An arginine sits in a loop near the end of the target sequence, flanked by two glycines and leading into a short strand. Together with neighbouring helices, this stretch forms the site addressed by an antibody Fv on a diguanylate cyclase domain-containing protein from Rhodococcus.

Target sequence: MSSRPGVGDALVFLIVCPDTASVEEAITLATRITELQIGADSAGHELRFTASVGVAVAGPEETRETLIRRADAAMYHAKATGRGYAVAP

Starting design: VH: QVQLVQSGAEVKKPGSSVKVSCRASGGIFSKYSFSWVRQAPGQGLEWMGGIDLVLDSTHYAQKFQGRVTITADASTSTAYMELSSLRSEDTAVYYCARANTLDPDGIVYPGLPFDYWGQGTLVTVSS VL: AIRMTQSPSSVSASVGDRVTITCRASQSINSELAWYQQKPGKAPKLLIYSASTLQSGVPSRFSGSGSGTDFTLTISSLQPEDFATYYCQQYLLFPLTFGPGTKVDIK

This is the structural model for those sequences.
């Protein structure tokens, strides 16, 4: 019988970058986001969360819609595999 | 039949630079990432940085930022690591190591384990 | 950076013994952990990745378990060729980091 506690709730992030941003900078940001794993609720109890990050850097003349869809696809793969972040090349 | 063959041992003076090569065979060179890991005598393994040839990106450990340059030449299937401003504590064996960062769906996971390693290159820094 | 620790730092064991090595990460690395074997004068060799997946060509006496922060490498029946130093490594986040190693010596 399945149980759905809050522990399985992942924060999802999309890093979408304009055509001039480097992929290295995007990966650095994704790494910092993935490192944020512990916080506290208003009562001071330790909260653990996971982040799944999808990264895409805009291609020439790429629309915002296609850029977001590419980042979303990478985020989905990171979430499905449990690997913090992934990059749409 | 995957093989990483590194350049030979070097003896260097403090303040100089060294460039180590790593020639890869057995696979399509541009589908991998290549990292450099060093090991000082009697010590553990230390990741210095790497280059992902799918993303055309480089990453360095902060300790080495500014002193290390990692490059690759696809025409010769060779990765390089250059370390400048050498000090005696840079005496170590330097390994190149390969990772397959590209998943079948065309998604890249930049951090992956090293499936193949070169034989190591001893760099000795002494006055 | 994610700090990795290993325990014990060394162990003396006899052929046929069961050997267990632990690795701990300073924060969760999910299952993004590899184990390497290194013999003196040789490059490291990948044994296990994804915490528990055996690399091709590695004998089945090696096994890995764990997730999150705590991981274990087990050699079910130690063989003469298994005397070596063993390193864990996280590959979730740059910079990639290794544990300090565990030396397995003949008793």
């Amino acid at each position: 019988m399945s149980s759905r506690p809050g522990v399985g709730d992942a924060l999802v992030f999309l890093i979408v970058c304009p055509d001039t941003a480097s992929v290295e900078e995007a990966i650095t940001l994704a790494t910092r986001i993935t490192e944020l794993q512990i916080g506290a609720d208003s009562a001071g109890h330790e909260l653990r969360f996971t982040a799944s990050v999808g990264v895409a850097v805009a291609g020439p003349e790429e629309t915002r819609e296609t850029l977001i869809r590419r980042a979303d696809a990478a985020m989905y793969h990171a979430k499905a595999t449990g690997r913090g972040y992934a990059v749409a090349p | 039949q995957v093989q990483l063959v590194q350049s030979g041992a070097e003896v260097k003076k403090p303040g100089s630079s060294v460039k180590v090569s790593c020639r890869a065979s057995g696979g399509i060179f541009s589908k991998y990432s290549f990292s450099w890991v060093r090991q000082a005598p009697g010590q553990g393994l230390e990741w210095m940085g790497g280059i992902d040839l799918v993303l055309d990106s480089t990453h360095y450990a902060q300790k080495f930022q500014g002193r290390v340059t990692i490059t690759a030449d696809a025409s010769t299937s060779t990765a390089y690591m250059e370390l400048s401003s050498l000090r005696s504590e840079d005496t170590a064996v330097y390994y190149c190591a390969r990772a397959n960062t590209l998943d079948p769906d065309g998604i890249v996971y930049p951090g992956l384990p090293f499936d193949y390693w070169g034989q190591g290159t001893l760099v000795t820094v002494s006055s | 950076a994610i700090r990795m620790t290993q325990s014990p730092s060394s162990v003396s064991a006899s052929v046929g013994d069961r050997v267990t090595i632990t690795c701990r990460a300073s924060q969760s690395i999910n299952s993004e952990l590899a184990w390497y074997q290194q013999k003196p004068g040789k490059a490291p060799k990948l044994l296990i990745y994804s915490a528990s997946t055996l690399q091709s060509g590695v004998p089945s006496r090696f096994s890995g378990s764990g997730s999150g922060t705590d991981f274990t490498l087990t050699i079910s029946s130690l063989q003469p060729e298994d005397f070596a130093t063993y390193y864990c490594q996280q590959y979730l986040l740059f910079p990639l980091t290794f544990g300090p190693g565990t030396k397995v010596d003949i008793k």

All structures and binding effects described here are computed, and none has been measured. Binder residues carry the prefix VH or VL, and all others belong to the target. Numbering is sequential along each chain. Each round is compared with the working design, the best variant up to that point.

Round 1 examines VH V108L, in CDR-H3. Predicted binding is greatly diminished. VH V108 pairs its backbone with that of target V87 through a hydrogen bond and rests against P89. With leucine, the complex has no reliable modelled arrangement. Valine branches at its β-carbon and favors an extended backbone, which may help it pair with the target strand.

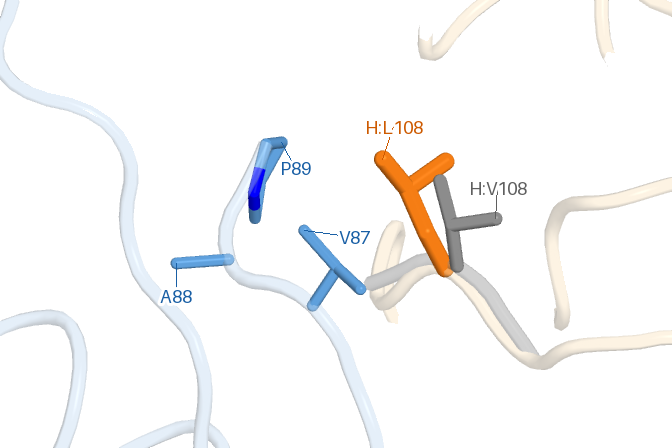
VH V108L beside target V87, A88 and P89, with the old side chain in gray, the new one in orange and target residues in blue. Throughout, dashed lines are the polar contacts of just the one model drawn; some don't hold up in repeat predictions, and the text doesn't count them.

When introduced in round 2, VH G106F is predicted to impair binding severely. This CDR-H3 glycine only grazes target P89, yet the phenylalanine variant cannot be placed with confidence. The loop may need glycine's small size or its unusual range of backbone angles.

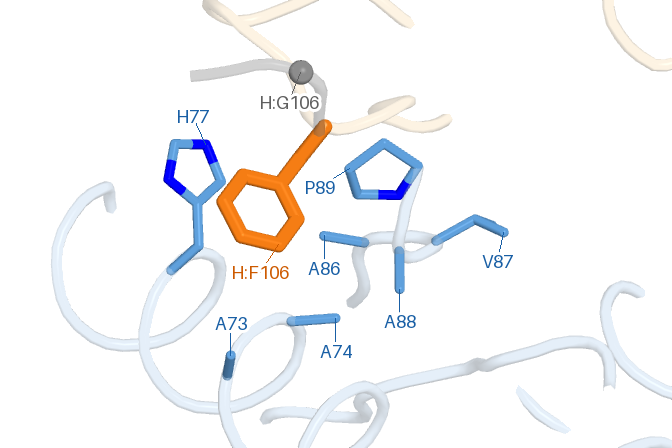
VH G106F with nearby target residues, including A74, H77 and P89.

If the binder carries VH V108M, as in round 3, it is expected to bind far less strongly. No dependable interface replaces the one in which valine meets target V87 and P89. Methionine, like leucine, is hydrophobic but longer than valine and lacks a β-branch, so shape appears to matter here.

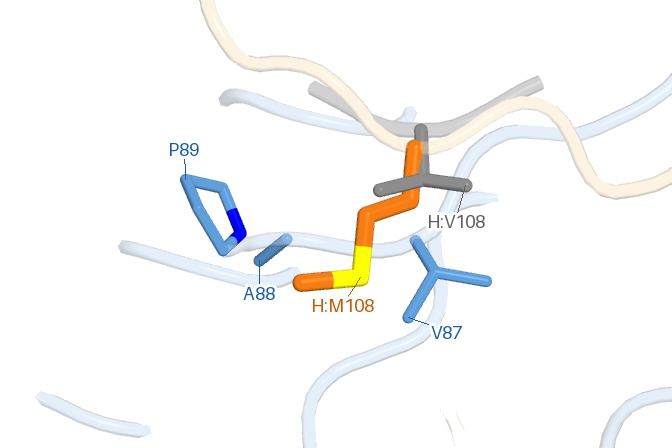
VH V108M beside target V87, A88 and P89.

With VH G111W applied in round 4, modelled binding is sharply reduced. This CDR-H3 glycine has no consistent target contact, and the variant's placement is uncertain, so contacts do not explain the loss. An indole ring may crowd the loop out of shape.

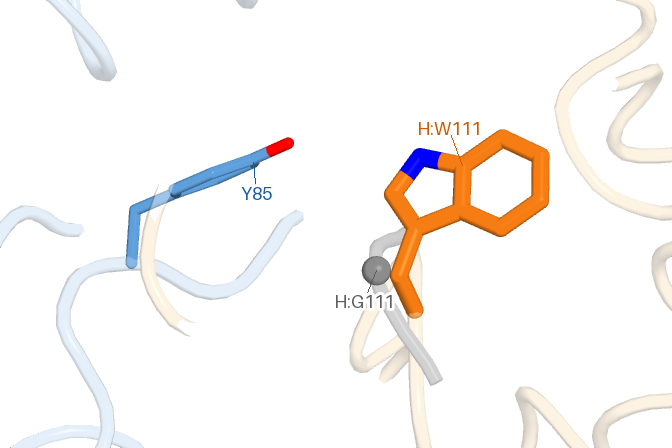
VH G111W near target Y85.

According to the structural model, round 5's pairing of VH I107R and VL L92V greatly decreases binding. In the working design, the CDR-H3 isoleucine lies against target A74 and H77, and the CDR-L3 leucine against T34 and R83. The variant has no well-defined binding mode. The added charge, the shortened side chain or both could be responsible.

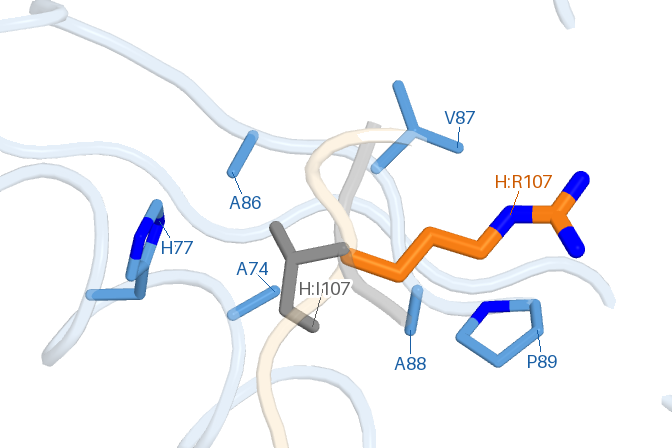
VH I107R with nearby target residues, including A74, H77 and A88.

Round 6 examines VH G106R together with VL N30L. Predicted binding falls steeply, and no trustworthy complex emerges. VL N30, in CDR-L1, hydrogen-bonds to the backbone of target G82, which a leucine side chain cannot do. Its share of the loss cannot be separated from that of replacing the glycine.

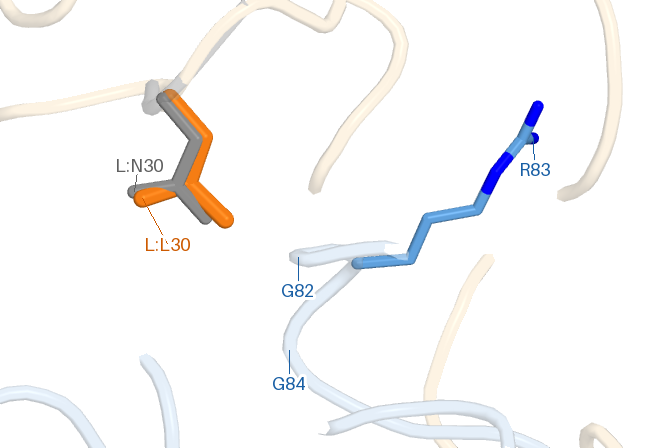
VL N30L, overlaid on the working design's pose, near target G82, R83 and G84.

When introduced together in round 7, VH G106M and VH P110M are predicted to impair binding severely. The CDR-H3 proline normally nestles against target Y85 and V87, whereas the variant's contacts cannot be assigned reliably. Glycine and proline both have distinctive backbone preferences, so either change could distort the loop.

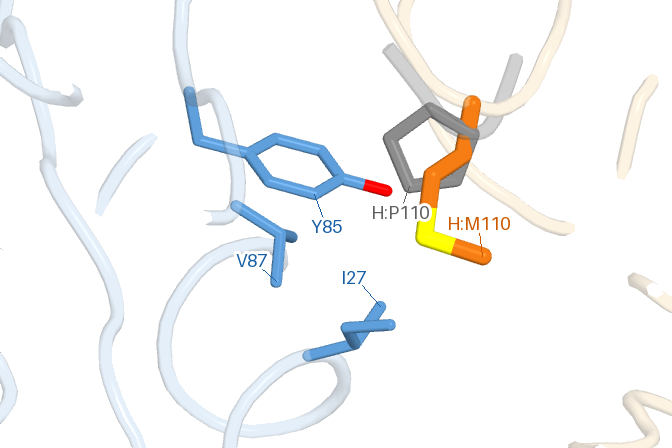
VH P110M, overlaid on the working design's pose, near target I27, Y85 and V87.

If VH G106R is made alone, as in round 8, the binder is expected to bind far more weakly. Glycine's glancing contact with target P89 again gives way to an unresolved interface, this time with VL N30 intact. An aromatic and a charged replacement fare alike, which points to size or backbone geometry as the constraint.

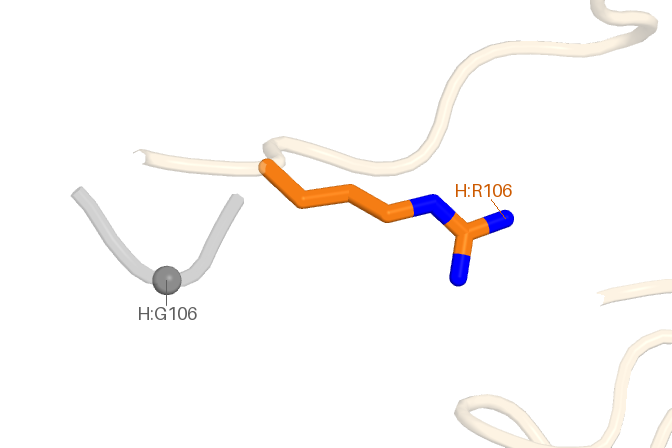
VH G106R, overlaid on the working design's pose, with no target residue close enough to be drawn.

With VL E32N applied in round 9, modelled binding is enhanced. The CDR-L1 glutamate forms a salt bridge with target R83, the arginine between the glycines. Asparagine gives up the charge but still touches R83, hydrogen-bonds to it, and adds a bond to the G82 backbone. VH L112 also comes to rest against R83. An amide can both donate and accept hydrogen bonds, which probably suits this loop better than a carboxylate does. This variant replaces the start as the working design.

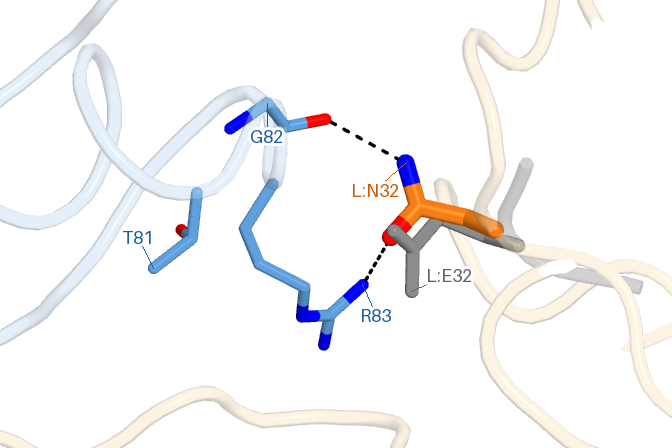
VL E32N beside target T81, G82 and R83.

According to the model, VH I107N in round 10 greatly decreases binding. Isoleucine now covers target A74, H77 and A88, while the asparagine variant finds no convincing position. Two methyl groups and a histidine ring plausibly call for a nonpolar partner, a reading that also fits round 5.

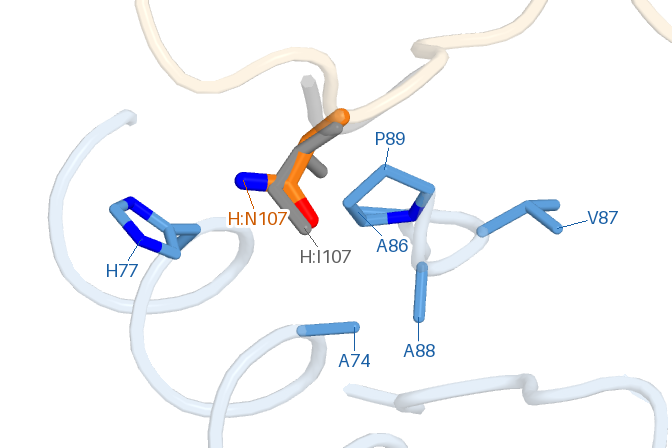
VH I107N with nearby target residues, including A74, H77 and A88.

Round 11 examines VL L93I, in CDR-L3. Predicted binding is enhanced. Both isomers lie against T31, T34 and E35 on a target helix, so the contacts alone do not account for the gain. Moving the branch closer to the backbone may give a snugger fit. The change joins VL E32N in the working design.

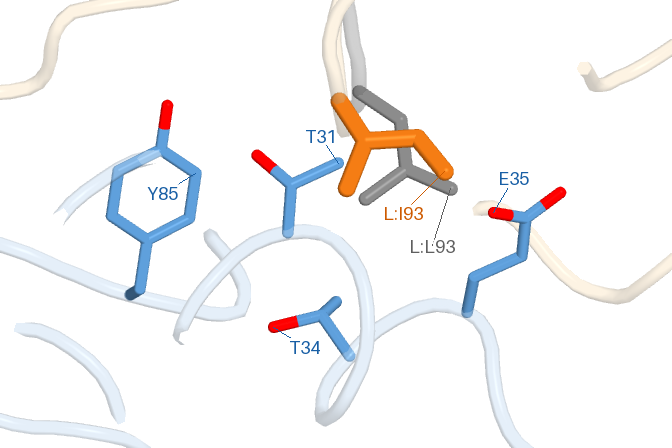
VL L93I beside target T31, T34, E35 and Y85.

When introduced together in round 12, VH Y109R and VL N30Y are predicted to improve binding. VH Y109, in CDR-H3, hydrogen-bonds to target H77 and contacts R83 and A86. Arginine instead lies along R83 and Y85 and hydrogen-bonds to their backbones. VH D103 takes up a bond to H77 and a salt bridge with R83, which may help two arginines sit so close.

At VL 30, tyrosine trades the bond to target G82 for faint contact with F49, T50, A51, G82 and G84. Elsewhere, VH D105 stops leaning on H77, VL L92 leaves R83, and VL A1 loses its backbone bond to E35. This round alone cannot divide the credit, and both changes enter the working design.

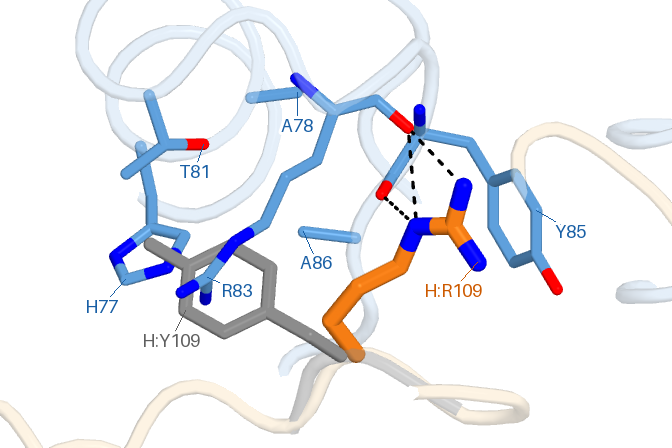
VH Y109R with nearby target residues, including H77, R83 and Y85.

If the reversal VH R109Y is made, as in round 13, the binder is expected to bind less strongly. Tyrosine returns to target H77, R83 and A86 without arginine's bonds to the backbone. Some earlier contacts reappear, but VH D103 lets go of H77 and R83. Arginine thus seems to help both directly and through that aspartate, and it stays.

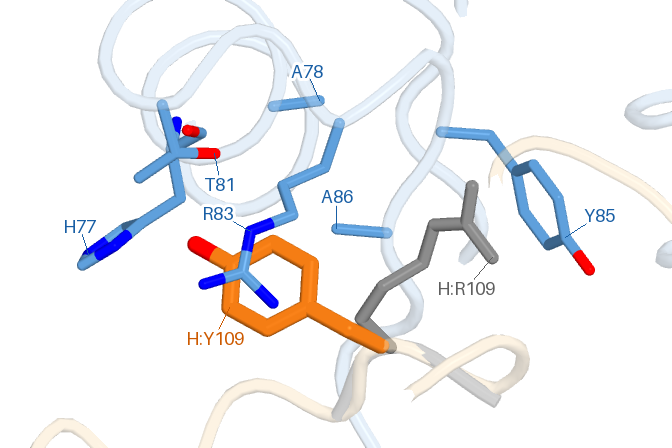
VH R109Y with nearby target residues, including H77, R83 and A86.

With VH L55M and VH V108W applied in round 14, modelled binding is sharply reduced. The CDR-H2 leucine and the CDR-H3 valine both meet target V87 and P89, and the double variant has no reliable placement. The result agrees with the other enlargements of VH V108, but the separate effect of VH L55M is unknown.

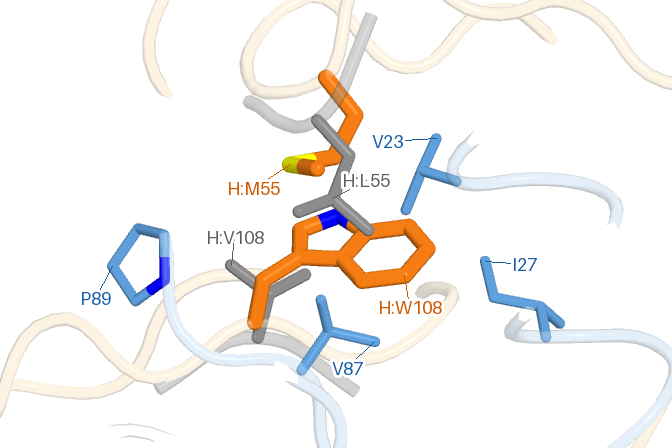
VH V108W and VH L55M near target V23, I27, V87 and P89.

According to the model, the reversal VL Y30N in round 15 decreases binding. Asparagine regains its bond to the target G82 backbone, and VL A1 and VL L92 recover their contacts. However, VH D103 loses its salt bridge with R83, while Y85 loses both the packing of VH R109 and a backbone hydrogen bond from VH P110. Tyrosine touches the target only lightly, so it may act by influencing how CDR-H3 sits. It is retained.

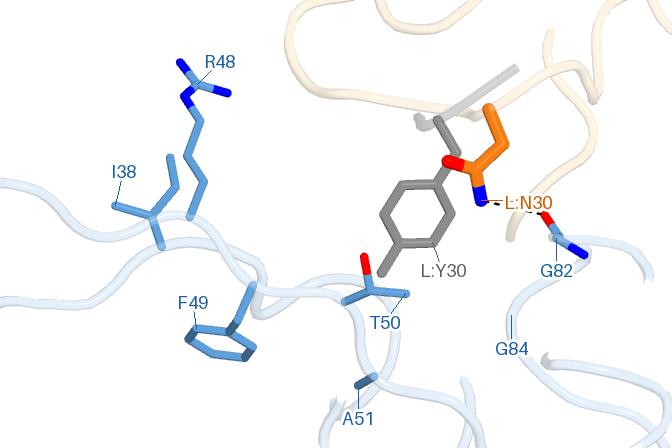
VL Y30N with nearby target residues, including F49, T50, A51, G82 and G84.

The best design overall is that of round 12, carrying VH Y109R, VL N30Y, VL E32N and VL L93I. It is predicted to bind far better than the starting design, and its interface is modelled with confidence.

Final design: VH: QVQLVQSGAEVKKPGSSVKVSCRASGGIFSKYSFSWVRQAPGQGLEWMGGIDLVLDSTHYAQKFQGRVTITADASTSTAYMELSSLRSEDTAVYYCARANTLDPDGIVRPGLPFDYWGQGTLVTVSS VL: AIRMTQSPSSVSASVGDRVTITCRASQSIYSNLAWYQQKPGKAPKLLIYSASTLQSGVPSRFSGSGSGTDFTLTISSLQPEDFATYYCQQYLIFPLTFGPGTKVDIK

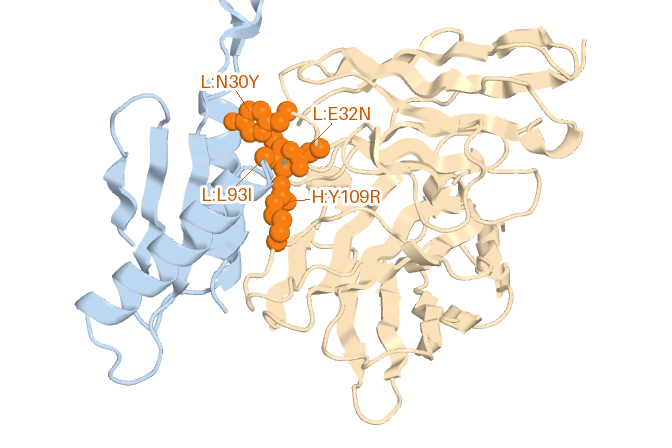
The final complex, with the target in pale blue, the binder in pale orange and side chains that differ from the start as orange spheres.

The predictions favor a binder whose CDR-H3 follows the target strand from Y85 to V87. That means a compact valine at VH 108 for backbone pairing and a nonpolar isoleucine at VH 107 against A74, H77 and A88. VH P110 also lies on the strand, though it is never varied alone. Around target R83, they favor an arginine at VH 109 that bonds to the backbone, accompanied by the acidic VH D103, with a neutral amide at VL 32 and tyrosine over asparagine at VL 30.

The target helix from E24 to E35 takes hydrophobic CDR-L3 side chains, with isoleucine preferred to leucine at VL 93, while CDR-H2 meets E24 at one end. The changes to avoid are bulky replacements for VH G106 or VH G111, longer side chains at VH 108, and a polar residue at VH 107.